# Mutational analysis of a minibinder against a YggT family protein

The target is a YggT family protein from Atopobiaceae.

Target sequence: MANLSYVLYRLLDFYQILIIVEVALSWFRIGRDGVVADIQAVLRRLVEPYLGIFRRFVPPMGGLDFSPVVALLALQLVERIIL

Starting minibinder: SEEEERRRRLMEAIERLIEANKELIEELLKKVPPGSEAAQRLAFASVLVDILEEKYRRAKEEGGGPEELELIAGALAVLLAALKNAKEEVEAAQ

This is the structural model for those sequences.
Amino acid sequence: MANLSYVLYRLLDFYQILIIVEVALSWFRIGRDGVVADIQAVLRRLVEPYLGIFRRFVPPMGGLDFSPVVALLALQLVERIIL
Amino acid sequence: SEEEERRRRLMEAIERLIEANKELIEELLKKVPPGSEAAQRLAFASVLVDILEEKYRRAKEEGGGPEELELIAGALAVLLAALKNAKEEVEAAQ
């Protein structure tokens, strides 16, 4: 009953939320200990394979890594194609 | 019903979180040097809030369930906590 396009769209939305949360934790140095650190480690493992691809093609400019921005925009584009 | 009341509370929380994030980003942008690494991260944070706001709007219009709204609210809450931590760092450096 679930449309394959709908399922893929939901998975992409969820993955984008994971990226946003991981970036927020990483960029603004929230929590170095305990539960927050464990959660961040799990999130990093889930999103790093994807973000790592973009780091090869998006050089750091001004000392800041813009790879997550490009990666998020790419997922937004994929959603537009899938619907 | 109880489910509809829960959904309503989540929507109110999300709207407050979106506003709080936007206000804090604007506040911090006034305190950091233009063109700095901090300013760039704040501009990106603004993009993240916009993405979450659009996902919220879509979920609201399409009747998204409480689970989807909880994820959006959670992401906004984490981002707000990150911005509050950044605010403390900015104010300690002054």

All structures and effects on binding described here are a prediction model's estimates, not measurements.

## 1. A75G and L83Y

Both mutations lie in helix 3 of the binder, where A75 grazes target I17 and V21, and L83 rests against target F28. Predicted affinity decreases, so the starting design remains the running best. G75 makes no lasting contact, and Y83 still reaches only F28. Glycine may weaken the helix while the larger ring finds no new partner, though the two effects cannot be separated.

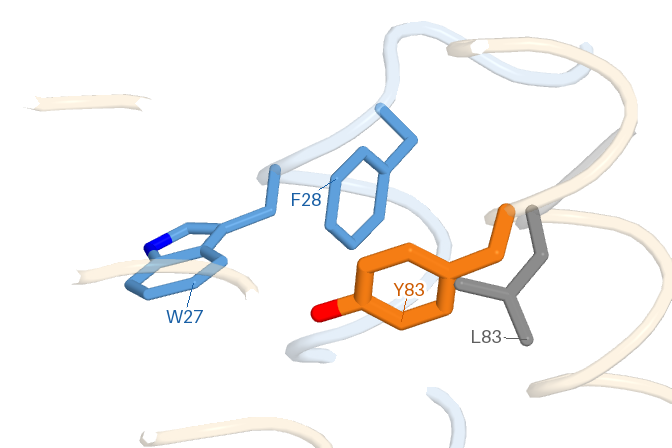
L83Y near target W27 and F28, with the old side chain gray, the new one orange and target residues blue, as in all close-ups. Here and below, any dashes link polar atoms that lie close in one sampled model; the description keeps to bonds found in a majority of the models.

## 2. F44L and E68D

F44, in binder helix 2, lies against target V23, W27, P68, V69 and L72. E68, in helix 3, forms a salt bridge with target R10 but sits near the like-charged target D13. Predicted affinity is essentially unchanged, and neither mutation is kept. L44 retains only V69, while D68 preserves the bridge and escapes the nearby negative charge. The broad aromatic contact appears dispensable, at least in this pairing.

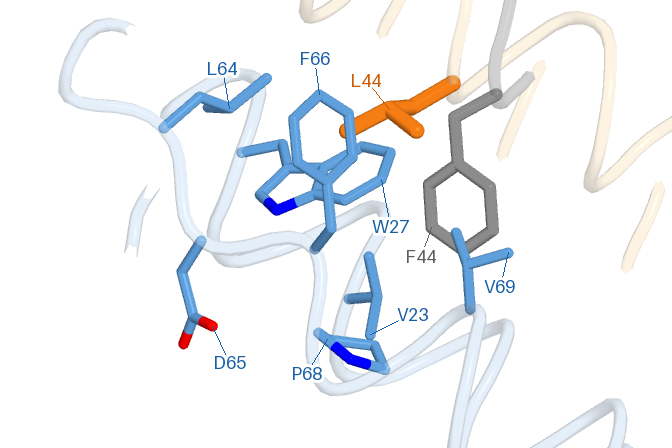
F44L with target V23, W27, L64, P68 and V69.

## 3. L48H and R58K

In binder helix 2, L48 touches target I20, and R58 leans on target Y9, close to the positive target R80. The mutant shows a predicted loss and is set aside. H48 reaches W27 and L72 of the target as well as I20, whereas K58 only skims Y9. A polar ring may suit these hydrophobic neighbors poorly, and lysine lacks the flat guanidinium group that lies well against tyrosine.

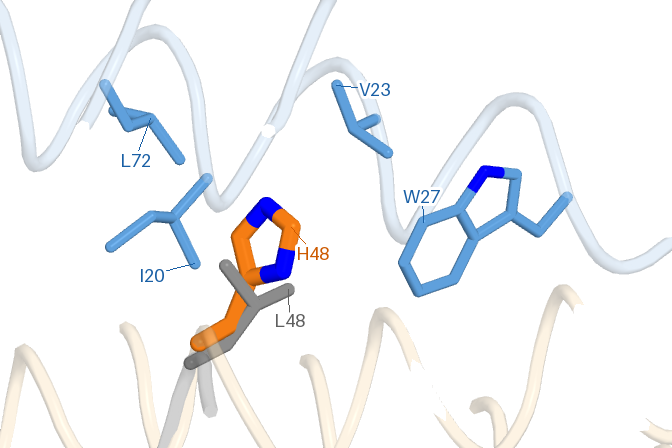
L48H among target I20, V23, W27 and L72.

## 4. F44I and A82M

Binder F44 covers the target patch around W27 and V69, and A82, in helix 3, nestles against target A24, F28 and I30. Predicted affinity holds level, leaving the running best as it is. I44 contacts target W27, L64 and V69, and M82 contacts W27 and F28. Binder R41 loses its hydrogen bond to the W27 backbone, but helix 3 picks up contacts with target I17, A24 and F28, which may compensate.

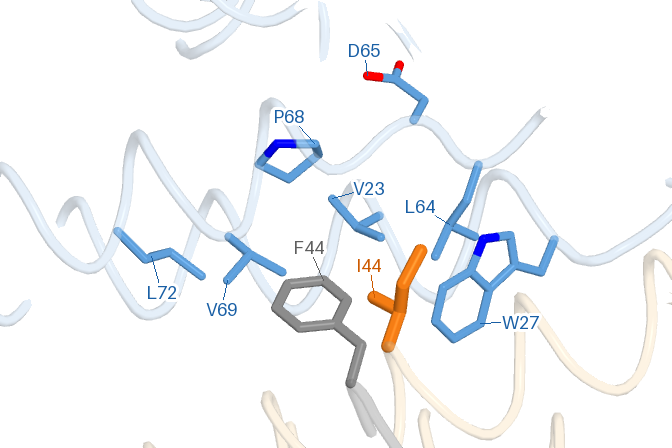
F44I beside target V23, W27, L64, V69 and L72.

## 5. E68M and A75E

This mutant replaces binder E68, the salt-bridge partner of target R10, and A75, which lightly touches target I17 and V21. Predicted affinity decreases sharply, and it is discarded. No reliable binding arrangement emerges, so new contacts cannot be assigned. Methionine cannot pair with arginine's charge, and glutamate at 75 would face hydrocarbon side chains; either could be responsible.

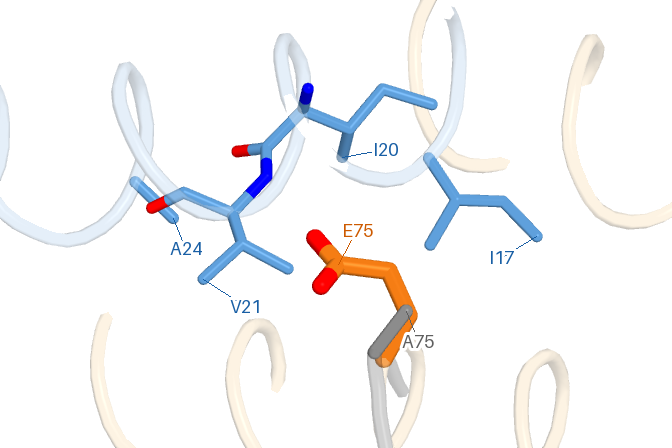
A75E with target I17, I20, V21 and A24.

## 6. A75M and A82Q

Two alanines of binder helix 3 are enlarged: A75, facing target I17 and V21, and A82, against target A24, F28 and I30. A large predicted loss follows, and the running best stands. The mutant cannot be placed on the target with confidence. Methionine may crowd the close approach at 75, or the glutamine amide may be unwelcome in the nonpolar site at 82.

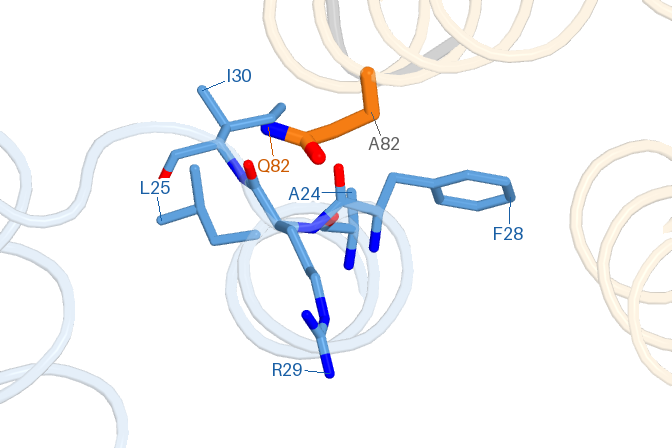
A82Q, overlaid on the earlier design's pose, with target A24, L25, F28 and I30.

## 7. L48K and L52D

L48 and L52, a turn apart in binder helix 2, both press on target I20. Predicted affinity decreases steeply, and the mutations are dropped. The modelled complex is too uncertain to yield contacts. Covering an isoleucine with charged groups would strip them of water with little in return, a likely cause of the loss.

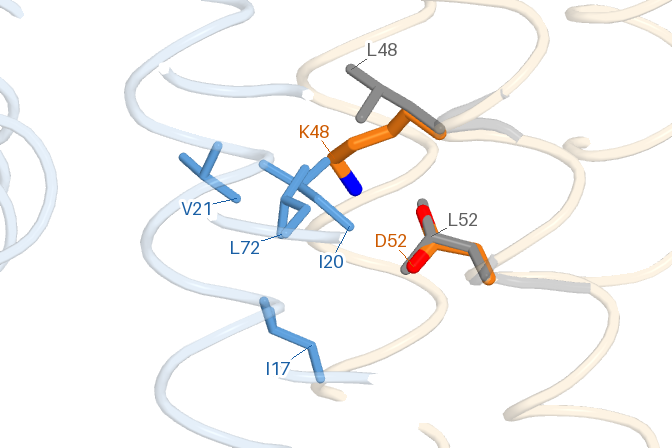
L48K and L52D, overlaid on the earlier design's pose, with target I17, I20, V21 and L72.

## 8. K55F and L83W

K55, in binder helix 2, forms a salt bridge with target D13 and both touches and hydrogen-bonds to target Q16; binder L83 meets target F28. The result is a predicted loss, so neither mutation is carried forward. F55 lies against target D13, Q16 and I17 but cannot make lysine's polar bonds, and binder R58 takes over the bridge. W83 still touches only F28. The lost bonds are a plausible cause, although an aromatic residue at 83 also accompanied the loss in mutant 1.

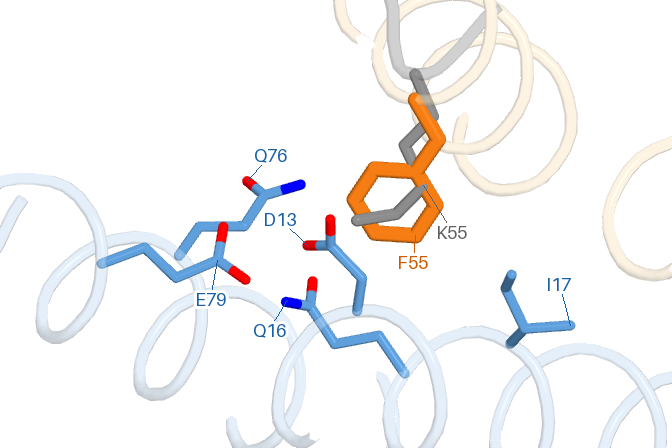
K55F near target D13, Q16 and I17.

## 9. A13E and K22R

A13 and K22 belong to binder helix 1, and neither has a persistent contact with the target. Predicted affinity stays about the same, and the running best is retained. The new side chains also stay clear of the target, which probably explains the tolerance.

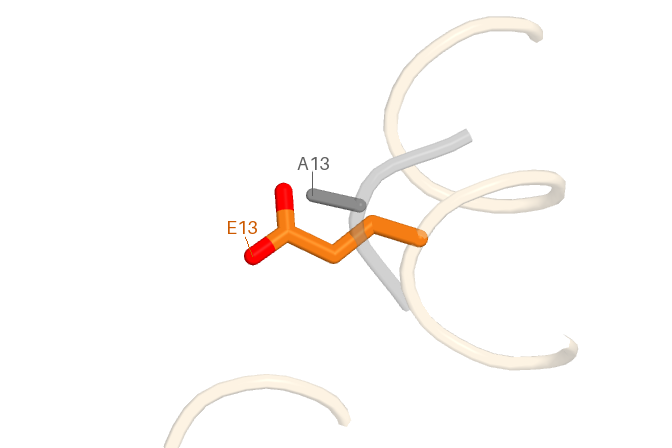
A13E, with no target residue close enough to be drawn.

## 10. A75E and E89D

In binder helix 3, A75 brushes target I17 and V21, and E89 brushes target F28 and R29. The predicted loss is large, and the mutant is not kept. It has no dependable modelled position on the target. Because E89D is a conservative change at the edge, and A75E also appeared in mutant 5, a charge against the hydrophobic surface at 75 is the likelier cause.

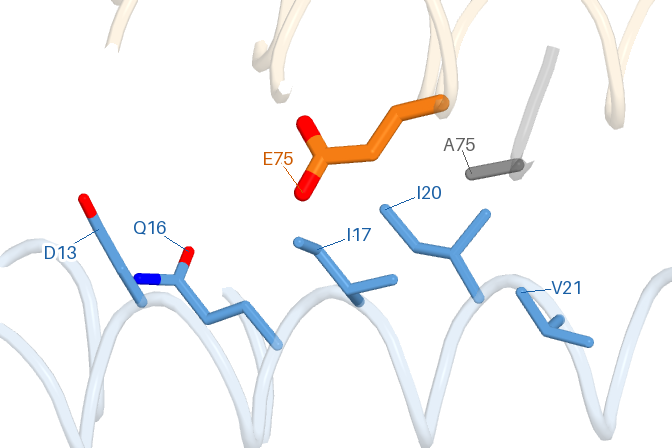
A75E with target D13, Q16, I17, I20 and V21.

## 11. E37I and Q40V

E37 and Q40, early in binder helix 2, both touch L64 in a target loop. Predicted affinity barely moves, so the starting design continues as the running best. I37 keeps L64, while V40 shifts to target F66. This rim is probably exposed enough that added hydrophobicity brings little.

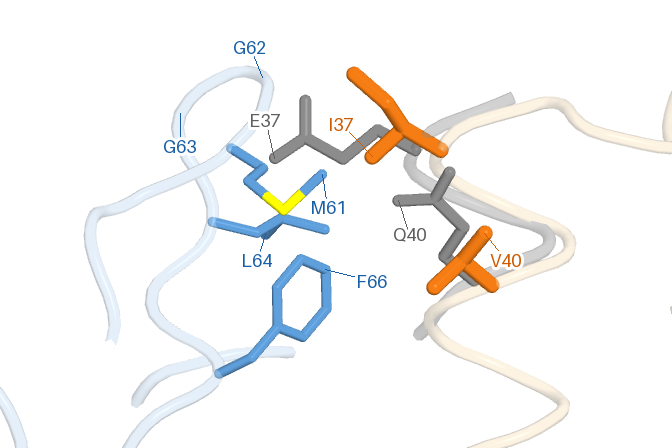
Q40V and E37I beside target M61, L64 and F66.

## 12. L48R and A82L

Binder L48 rests on target I20, and binder A82 on target A24, F28 and I30. Predicted affinity decreases greatly, and the pair is discarded. No trustworthy complex is obtained. Arginine at 48 would bring charge to I20, as lysine did in mutant 7, but leucine at 82 may contribute too.

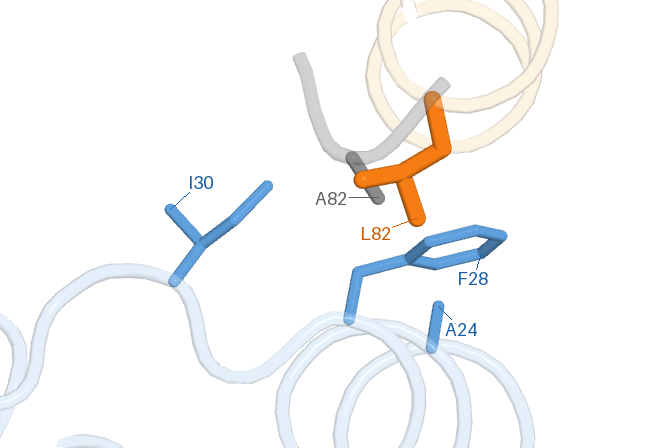
A82L with target A24, F28 and I30.

## 13. I51A and A82L

I51, in binder helix 2, makes glancing contact with target Q16, I20 and Q76, while binder A82 sits against target A24, F28 and I30. This mutant gives a large predicted loss and is left behind. A51 remains marginal, L82 keeps A24 and F28, and binder N85 loses its hydrogen bond to the F28 backbone. Since methionine at 82 was tolerated in mutant 4, size alone is no explanation. Branched leucine may fit less readily, or shortening residue 51 may leave a gap.

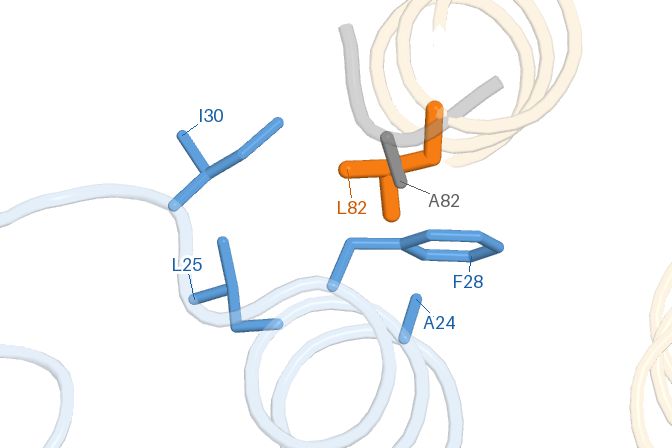
A82L against target A24, L25, F28 and I30.

## 14. K55G and N85H

Binder K55 bonds to target D13 and Q16, and N85, in helix 3, hydrogen-bonds to the backbone of target F28. Predicted affinity decreases, and the running best is unchanged. G55 has no stable contact, and H85 instead touches target I30. Binder R58 again bridges to D13, apparently without making up for the lost polar bonds or for a glycine within the helix.

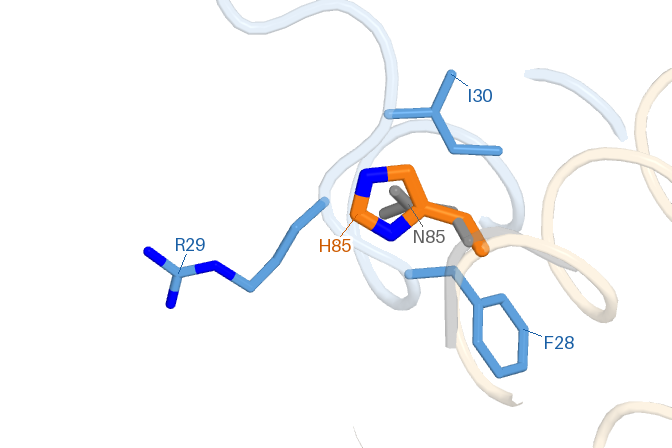
N85H near target F28, R29 and I30.

## 15. R41K and A86I

R41, in binder helix 2, hydrogen-bonds to the backbone of target W27 and touches W27, F28 and L64. A86, in helix 3, also touches target F28. Predicted affinity increases, and this mutant becomes the running best. K41 keeps W27 and L64 without the hydrogen bond, and I86 only grazes W27. Binder A45 now meets W27, and binder A81 and N85 settle against F28, while binder L83 leaves it. Repacking around the target's aromatic pair may explain the gain, since the mutated residues' own contacts do not.

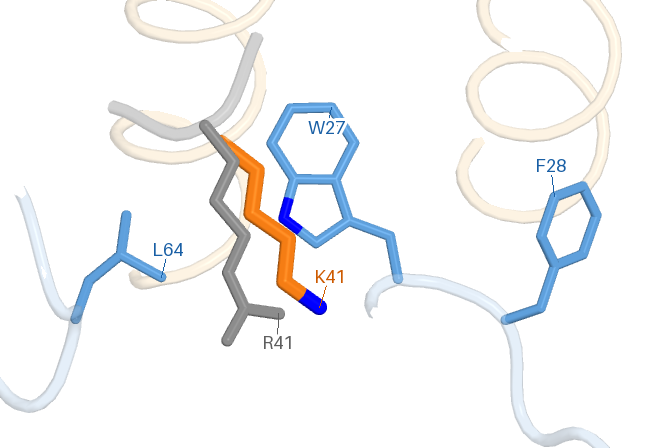
R41K with target W27, F28 and L64.

## 16. F44I and L71P

In the new running best, F44 contacts target V23, W27, P68 and V69, and L71, early in helix 3, contacts target F14. There is a predicted gain, and both mutations join R41K and A86I in the running best. I44 meets target W27, L64, F66 and V69, and P71 meets F14 and I17. Binder L48 adds target V23, and binder E68 no longer lies close to target D13. Proline is often tolerated near a helix's start and may seat this one more snugly. F44I was part of a neutral pair in mutant 4, so neither mutation can be credited alone.

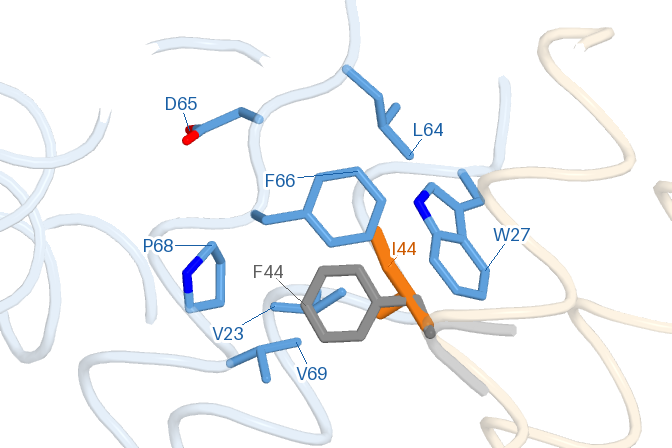
F44I among target V23, W27, L64, F66 and V69.

## 17. I51F and R58E

Binder I51 now touches target L72, and binder R58 both lies against and hydrogen-bonds to target Y9. Predicted affinity decreases, and the mutations are not adopted. F51 spreads across target Q16, I20, L72 and Q76, and binder K55 gains a salt bridge with target E79. However, E58 scarcely reaches Y9, and binder I44 loses target L64, F66 and V69. The bulky ring may displace helix 2, or the weakened Y9 contact may matter more.

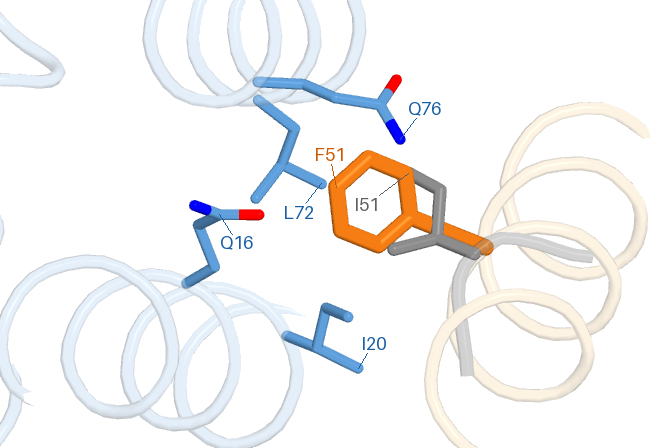
I51F with target Q16, I20, L72 and Q76.

## The resulting design

The best design overall is mutant 16, carrying R41K, F44I, L71P and A86I. It shows a large predicted gain in affinity over the start, with a confidently modelled interface.

Final sequence: SEEEERRRRLMEAIERLIEANKELIEELLKKVPPGSEAAQKLAIASVLVDILEEKYRRAKEEGGGPEELEPIAGALAVLLAALKNIKEEVEAAQ

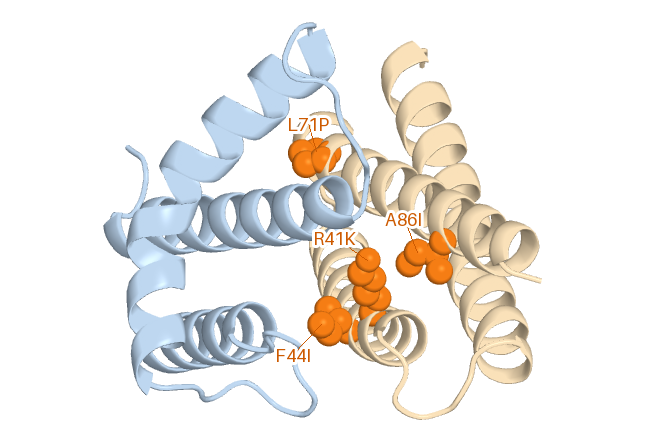
The final complex, with the target pale blue, the binder pale orange and side chains that differ from the start as orange spheres.

## What the target wants from a binder

The predictions favor a hydrophobic face on binder helices 2 and 3, though paired mutations make each preference an inference. Leucines at binder positions 48 and 52 cover target I20, with I51 against target L72 and V78 against target V21 and L25. Position 44 needs no aromatic ring: isoleucine serves the patch of target W27, L64, F66 and V69. Small binder residues A45, A81 and A82, together with K41 and N85, fit around target W27 and F28, while binder P71 meets target F14 and I17.

At the polar end, the predictions favor binder K55 for target D13 and Q16, binder R58 for target Y9, and an acidic residue at 68 for target R10. Alanine is the safest choice at binder position 75, where smaller, larger and charged replacements all accompany predicted losses. Also best avoided are polar or charged residues at 48 and 52, leucine or glutamine at 82, and aromatic residues at 83. The changes tried in helix 1 and at positions 37 and 40 offer little predicted benefit.